# Antibody Fv variants against a PemK/MazF family toxin

The binder covers a surface of strands and loops, bordered by a helix, on a type II toxin-antitoxin system PemK/MazF family toxin from Erysipelotrichales. This surface mixes aromatic and charged side chains with accessible backbone. All structures and binding outcomes below are computational estimates, not measurements.

Target sequence: MEILNNNIYWCDLPKYSNTILYKRRPCIVISNDIQNKGSKTVNVIPITSNLKRTDLPCHVMIDTGHEYGMAKAEQILTINKENVKWHIKPLDRREEKEVKCALLTQIGII

Starting Fv: VH: QVQLQQSGPRLVRPSQTLSLTCAISGDSANSGALPRSWIRQSPSRGLEWLGRTFYYRSVSNKYAVSVESRITVNPDTSRNQFTLQLNSVTPEDTALYYCARKPPDSDAWYLFHYWGQGTLVTVSS VL: QSALTQPASVSGSPGQSITISCTGTSSDIGYYGVVHWYQQHPDKAPKVLLYEDDKRASGVSSRFSGSKSGNTASLTISGLQAEDQADYHCQSLDSDLSYVFGGGTKLTVL

Backbone model:
Amino acid sequence: MEILNNNIYWCDLPKYSNTILYKRRPCIVISNDIQNKGSKTVNVIPITSNLKRTDLPCHVMIDTGHEYGMAKAEQILTINKENVKWHIKPLDRREEKEVKCALLTQIGII
Amino acid sequence: QVQLQQSGPRLVRPSQTLSLTCAISGDSANSGALPRSWIRQSPSRGLEWLGRTFYYRSVSNKYAVSVESRITVNPDTSRNQFTLQLNSVTPEDTALYYCARKPPDSDAWYLFHYWGQGTLVTVSS
Amino acid sequence: QSALTQPASVSGSPGQSITISCTGTSSDIGYYGVVHWYQQHPDKAPKVLLYEDDKRASGVSSRFSGSKSGNTASLTISGLQAEDQADYHCQSLDSDLSYVFGGGTKLTVL
Repeated sequence: MEILNNNIYWCDLPKYSNTILYKRRPCIVISNDIQNKGSKTVNVIPITSNLKRTDLPCHVMIDTGHEYGMAKAEQILTINKENVKWHIKPLDRREEKEVKCALLTQIGII
Repeated sequence: QVQLQQSGPRLVRPSQTLSLTCAISGDSANSGALPRSWIRQSPSRGLEWLGRTFYYRSVSNKYAVSVESRITVNPDTSRNQFTLQLNSVTPEDTALYYCARKPPDSDAWYLFHYWGQGTLVTVSS
Repeated sequence: QSALTQPASVSGSPGQSITISCTGTSSDIGYYGVVHWYQQHPDKAPKVLLYEDDKRASGVSSRFSGSKSGNTASLTISGLQAEDQADYHCQSLDSDLSYVFGGGTKLTVL
């Protein structure tokens, strides 16, 4: 299965704590396509269907195809490629811009 | 508490349009992004999801393939309502129709927690 | 295309344990999503019984348990009681990102 930047996939997330999102859920692949092709790992941010605190700059509303979810850019995760289960859809242009902005804000660049 | 109240005619003639309304009360201000669905139930097909709508910056609709050529689901955000229109009905569209919605405070995907009371619609001459 | 298959009916005597299966027509149910279960008494709307394969909704007895293995989800009711007589529906997401229900199972308590 091809894993692409700025695309939504169902992923199996390991449980680290009750605070970090886990279990099977939609995630956005945020790693670049060089890593996605050549590495055993990818970077993702998880999407929750609990639409709380949608006004925070690290939270991005995402259309997952069946319902809206909220991507949490503060929860940047490294996962193994085998934990990426299947493709859902690409982000649209607005979602790509908002996710990029949320990630840059989260890591202190802007 | 959130409540879903359905309304609409219970008898529809073949080839006409079935039209139902679901009114939501007790809702939060940001509930528009939560999917609102129509589901029907018949002895022969069981529960059958028909379509859903939600609103975030724009309206988003999705319909089951089996009815997509005949169905429209529309929000009315000013009244916190949403409607079902099913065109060109036949007796096979006779069913108990429900509206349903996802809970706001759950991390569960595609879960129908709130249900309307149900409307039995008969399609008959 | 996915469809969820349930047995049309199951029966048991008070105190027994019974299991209701929910099987996808493809491997999608085991890979793509989670399964929810609804209980429906006569003349009432369905209500959430189990969600995300095995989590009980608020107020649901510990006699109800769920599991999922491969392409099959299972609902188990232990210590069967007369009030458990109802219709049981499984529900998930198909490969087209549409919500799908199983055909439903009528449970009769003898």

The prefixes H: and L: mark the binder's heavy and light chains, and unprefixed residues belong to the target. Numbering is sequential along each chain. Each trial mutates the incumbent, the best design so far, and is compared with it.

## Trial 1: H:Y56N

H:Y56, in CDR-H2, rests against M61 and Y68. Once H:Y56N is introduced, the predicted interaction persists essentially unaltered, and the starting design remains the incumbent. Asparagine keeps Y68 but loses M61, suggesting that the methionine contact contributes little.

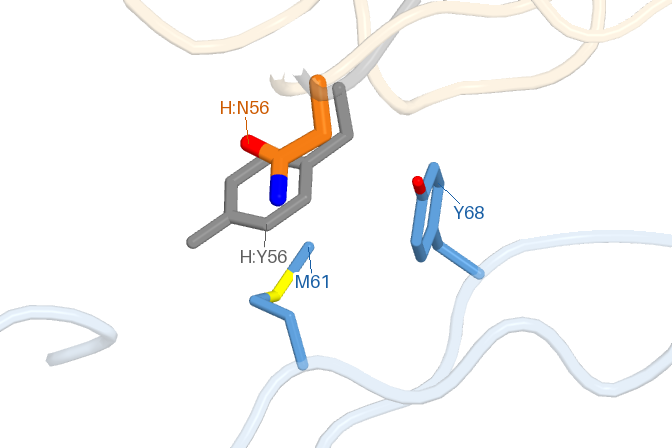
H:Y56N beside M61 and Y68, with the old side chain in gray, the new one in orange and target residues in blue. Each close-up shows one of several predicted models, with close polar atoms joined by dashes; the description keeps to bonds found in a majority of the models.

## Trial 2: H:R57E/H:W109Y

In CDR-H2, H:R57 forms a salt bridge with E98 and lies against the like-charged R94. In CDR-H3, H:W109 contacts W10, P26, I47, T48, S49, T64, H66, E67 and G69. The computed verdict on H:R57E/H:W109Y is detrimental, and the pair is dropped.

Glutamate finds no stable partner, while tyrosine reaches only P26, T48, S49 and E67. The smaller ring probably underfills the tryptophan site, although the lost salt bridge may also matter.

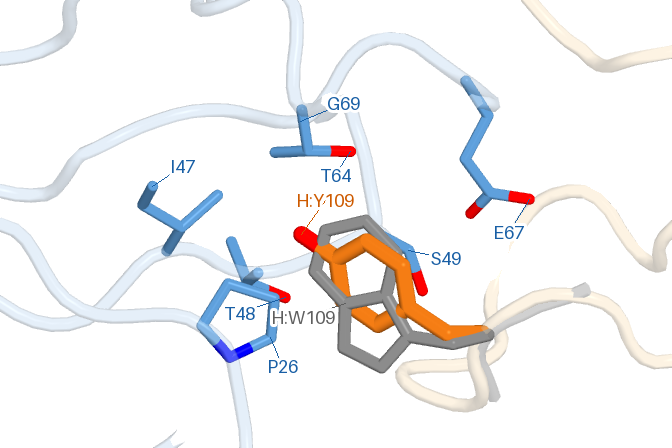
H:W109Y among P26, I47, T48, S49, T64, E67 and G69.

## Trial 3: H:K102N/H:D107H

Both positions lie in CDR-H3. H:K102 pairs with E67 and hydrogen-bonds to S49, while H:D107 pairs with R25 and hydrogen-bonds to T48 and the S49 backbone. With H:K102N/H:D107H, the binder is predicted to hold the target far less firmly, so the incumbent stays.

Asparagine hydrogen-bonds to E67, and histidine only grazes S49 and N50. Loss of the salt bridges and their neighboring hydrogen bonds is the likely cause, though neither mutation is tested alone.

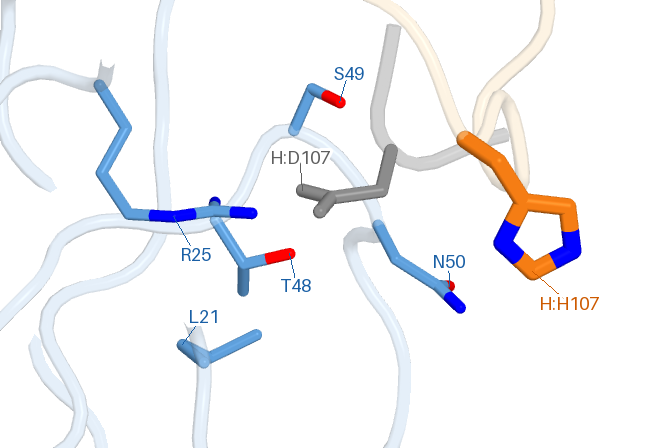
H:D107H with L21, R25, T48, S49 and N50.

## Trial 4: H:S106H/H:D107L/H:Y110H

In CDR-H3, the H:S106 backbone hydrogen-bonds to S49 and N50, and H:D107 engages R25, T48 and S49. H:Y110 touches W10 and H66 and bonds through its backbone to E67. The predicted outcome against the incumbent is a large loss, and the mutations are discarded.

H:H110 retains the ring contacts, but the polar contacts at these positions disappear, as does the salt bridge from H:K102 to E67. The disruption appears to spread through the loop's polar network.

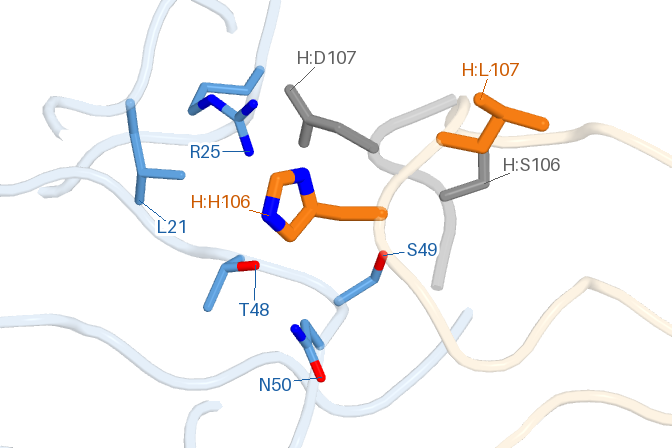
H:D107L and H:S106H with L21, R25, T48, S49 and N50, the incumbent overlaid on the new pose.

## Trial 5: H:R52G/H:Y56F

In CDR-H2, H:R52 hydrogen-bonds to the backbone of G65 and H66, and H:Y56 contacts M61 and Y68. H:R52G/H:Y56F has no appreciable effect on predicted binding and is not retained. Phenylalanine preserves the packing, while glycine gives up the hydrogen bonds. These may be dispensable, or offset by a new contact between H:F54 and H66.

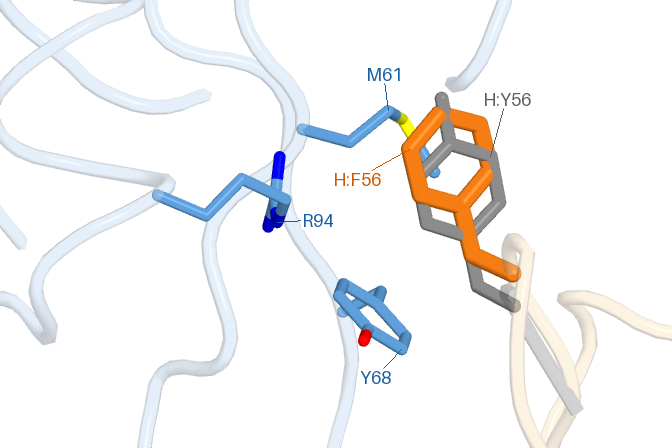
H:Y56F with M61, Y68 and R94.

## Trial 6: H:Y56H

Histidine replaces the CDR-H2 tyrosine that lies against M61 and Y68. The variant is expected to associate about as readily as the incumbent, which is kept. Histidine touches the same residues, consistent with a position that accepts various neutral side chains.

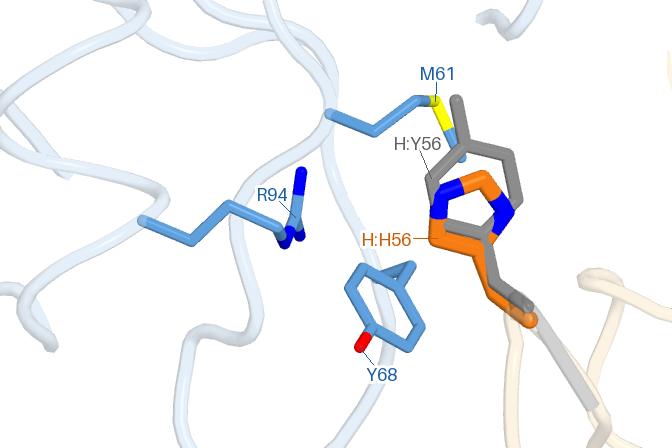
H:Y56H with M61, Y68 and R94.

## Trial 7: L:G33F

L:G33, in CDR-L1, only brushes R24 and W86. Once L:G33F is introduced, the modelled interaction stays about as strong, and the incumbent stands. The added ring meets W10 and W86, and the contacts do not explain why this brings no benefit.

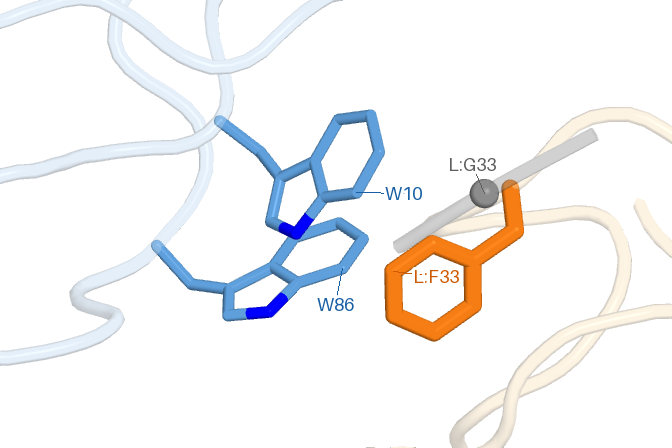
L:G33F with W10 and W86.

## Trial 8: L:Y32A

L:Y32, also in CDR-L1, leans on W86. The computed verdict on L:Y32A is beneficial, and this variant becomes the incumbent.

Alanine itself makes only glancing contact with W10 and R24. Its neighbor L:Y31, however, gains packing and a hydrogen bond with W10, plus a backbone hydrogen bond to W86. H:W109 and H:Y110 lose contact with W10, and framework residue L:K68 no longer sits near the like-charged R24. Removing the ring plausibly lets CDR-L1 settle into a better fit.

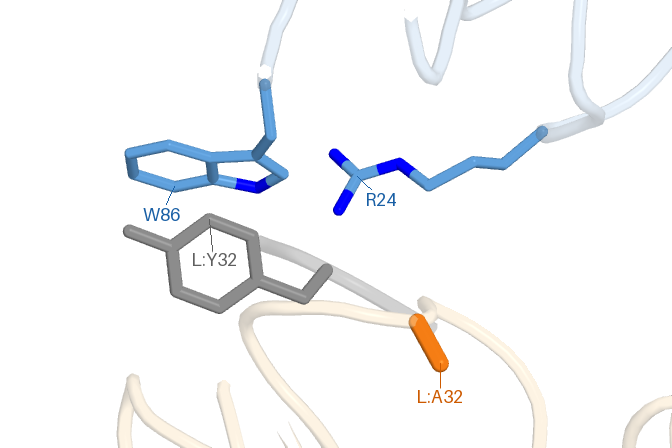
L:Y32A with R24 and W86.

## Trial 9: H:F54A/L:L97N

H:F54, in CDR-H2, contacts E67 and Y68, while L:L97, in CDR-L3, touches G65. With H:F54A/L:L97N, the binder is predicted to hold the target more firmly, and both mutations are carried forward.

Alanine keeps Y68, and asparagine reaches G65 and H66. H:A33 and H:S60 now meet Y68, and L:Y99 hydrogen-bonds to E67, although H:R52 loses its bond to G65. Reduced bulk may help the binder close around this target segment, but the mutations' contributions cannot be separated.

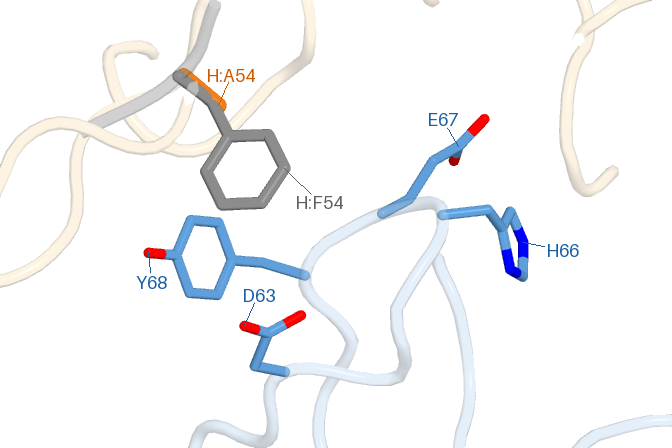
H:F54A with D63, H66, E67 and Y68.

## Trial 10: H:Y56K/L:N97L/L:S98N

H:Y56 contacts M61 and Y68. In CDR-L3, L:N97 contacts G65 and H66, whereas L:S98 has no consistent partner. The predicted outcome against the incumbent is a loss, and the set is rejected.

The mutated positions keep their contact patterns, offering no direct explanation. Elsewhere, hydrogen bonds from L:Y31 to W86 and from L:Y99 to H66 vanish, which may reflect a less favorable seating of the light chain.

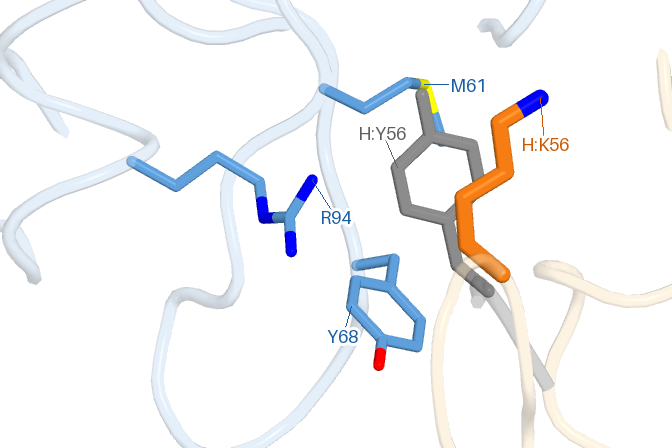
H:Y56K with M61, Y68 and R94.

## Trial 11: H:S60T/H:Y110G/L:N97Q

H:S60, in CDR-H2, touches Y68, and L:N97 touches G65 and H66. H:Y110 by now engages only E67, through a backbone hydrogen bond. H:S60T/H:Y110G/L:N97Q improves predicted binding and becomes the incumbent.

Threonine hydrogen-bonds to Y68, glycine preserves the bond to E67, and glutamine rests on G65. H:R52 also regains its bond to G65. The combination may work by adding polar contacts while shedding a ring that no longer meets the target.

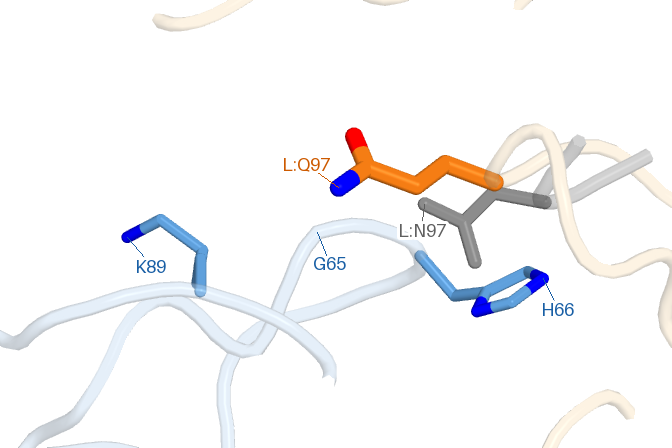
L:N97Q with G65, H66 and K89.

## Trial 12: H:A33Y/L:A32G/L:Q97F

H:A33, in CDR-H1, sits against Y68, L:A32 against W10, and L:Q97 against G65. The triple variant is expected to associate less readily than the incumbent and is set aside.

Tyrosine meets L51 and M61 instead of Y68, glycine scarcely reaches the target, and phenylalanine spreads across G65, H66, I88 and K89. H:L34 loses L51, and L:G30 loses its hydrogen bond to R24. The added rings may displace useful contacts, or glycine may loosen CDR-L1.

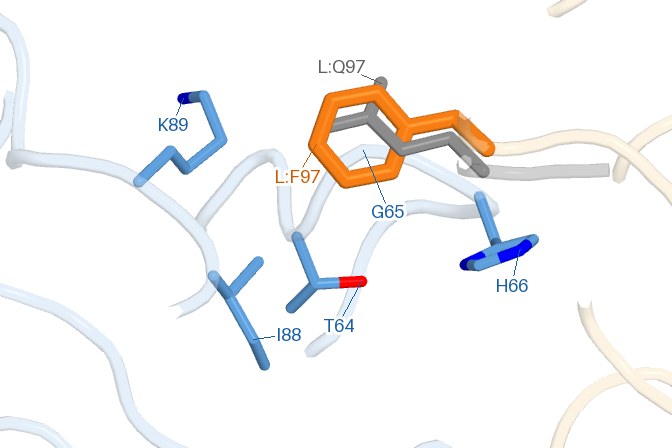
L:Q97F with T64, G65, H66, I88 and K89.

## Trial 13: H:D107L/L:A32D

H:D107 forms its salt bridge with R25 and hydrogen bonds with T48 and S49, while L:A32 touches W10. Once H:D107L/L:A32D is introduced, the predicted interaction weakens sharply, and the incumbent is retained.

L:D32 still meets W10, but H:L107 makes no lasting contact, and H:K102 and H:S106 lose their hydrogen bonds to S49. Leucine cannot replace the carboxylate's polar interactions, which probably explains much of the loss. The new charge beside W10 may contribute.

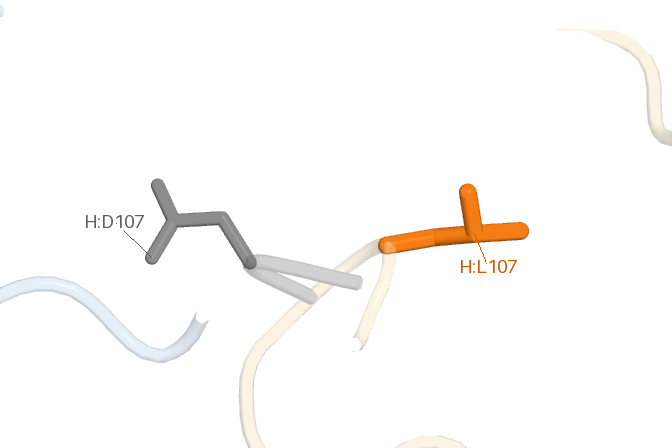
H:D107L, with the incumbent overlaid on the new pose.

## Trial 14: H:R52N/L:Y99N

H:R52 bonds to the backbone of G65 and H66. L:Y99, in CDR-L3, lies against H66 and hydrogen-bonds to its backbone and to E67. The computed verdict on H:R52N/L:Y99N is inconsequential, leaving the incumbent in place. H:N52 only skims H66, while L:N99 both touches and hydrogen-bonds to it. As in trial 5, the arginine appears replaceable.

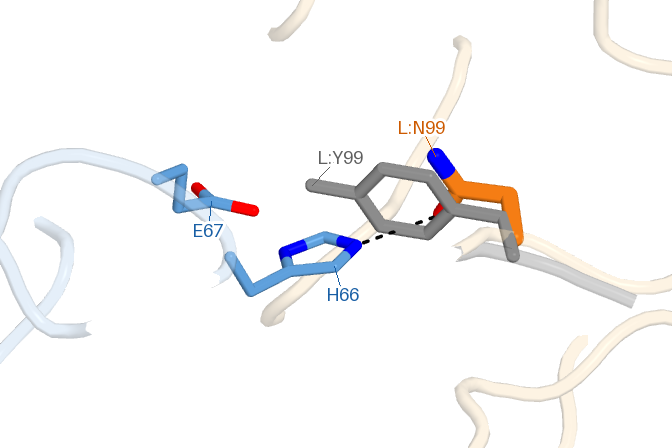
L:Y99N with H66 and E67.

## Final design: H:F54A/H:S60T/H:Y110G/L:Y32A/L:L97Q

The best design is the trial 11 variant, which builds on trials 8 and 9. Its predicted binding is far better than that of the starting Fv, and its interface is modelled with confidence.

Final Fv: VH: QVQLQQSGPRLVRPSQTLSLTCAISGDSANSGALPRSWIRQSPSRGLEWLGRTAYYRSVTNKYAVSVESRITVNPDTSRNQFTLQLNSVTPEDTALYYCARKPPDSDAWGLFHYWGQGTLVTVSS VL: QSALTQPASVSGSPGQSITISCTGTSSDIGYAGVVHWYQQHPDKAPKVLLYEDDKRASGVSSRFSGSKSGNTASLTISGLQAEDQADYHCQSLDSDQSYVFGGGTKLTVL

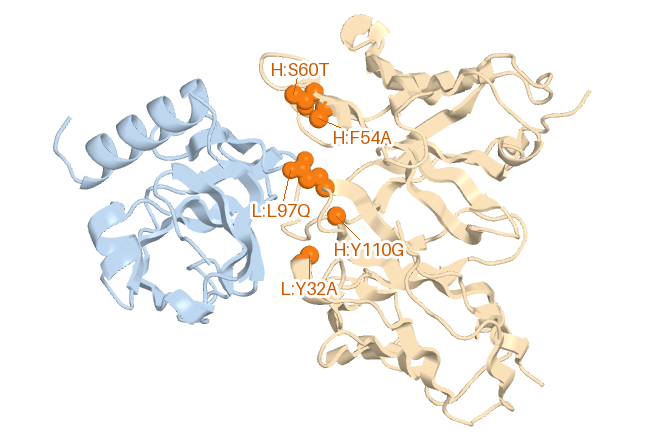
The final complex, with the target in pale blue, the binder in pale orange and side chains that differ from the start as orange spheres.

## What the target wants from a binder

The predictions favor an interface centered on CDR-H3: a carboxylate at H:107 for R25, T48 and S49, a positive charge at H:102 for E67, and tryptophan at H:109 against P26, I47 and T64. These assignments rest on combined mutations, but every large predicted loss involves replacing H:D107.

Around this core, the predictions favor less bulk. The clearest case is alanine at L:32, with L:Y31 engaging W10 and W86. Alanine at H:54, glycine at H:110, threonine at H:60 and an amide at L:97 are supported only as parts of combinations. H:56 tolerates asparagine, phenylalanine and histidine, and H:52 and L:99 also appear permissive.

The predictions argue against removing the charges at H:102 and H:107, shrinking H:W109, or adding peripheral aromatic rings merely to touch more of the target.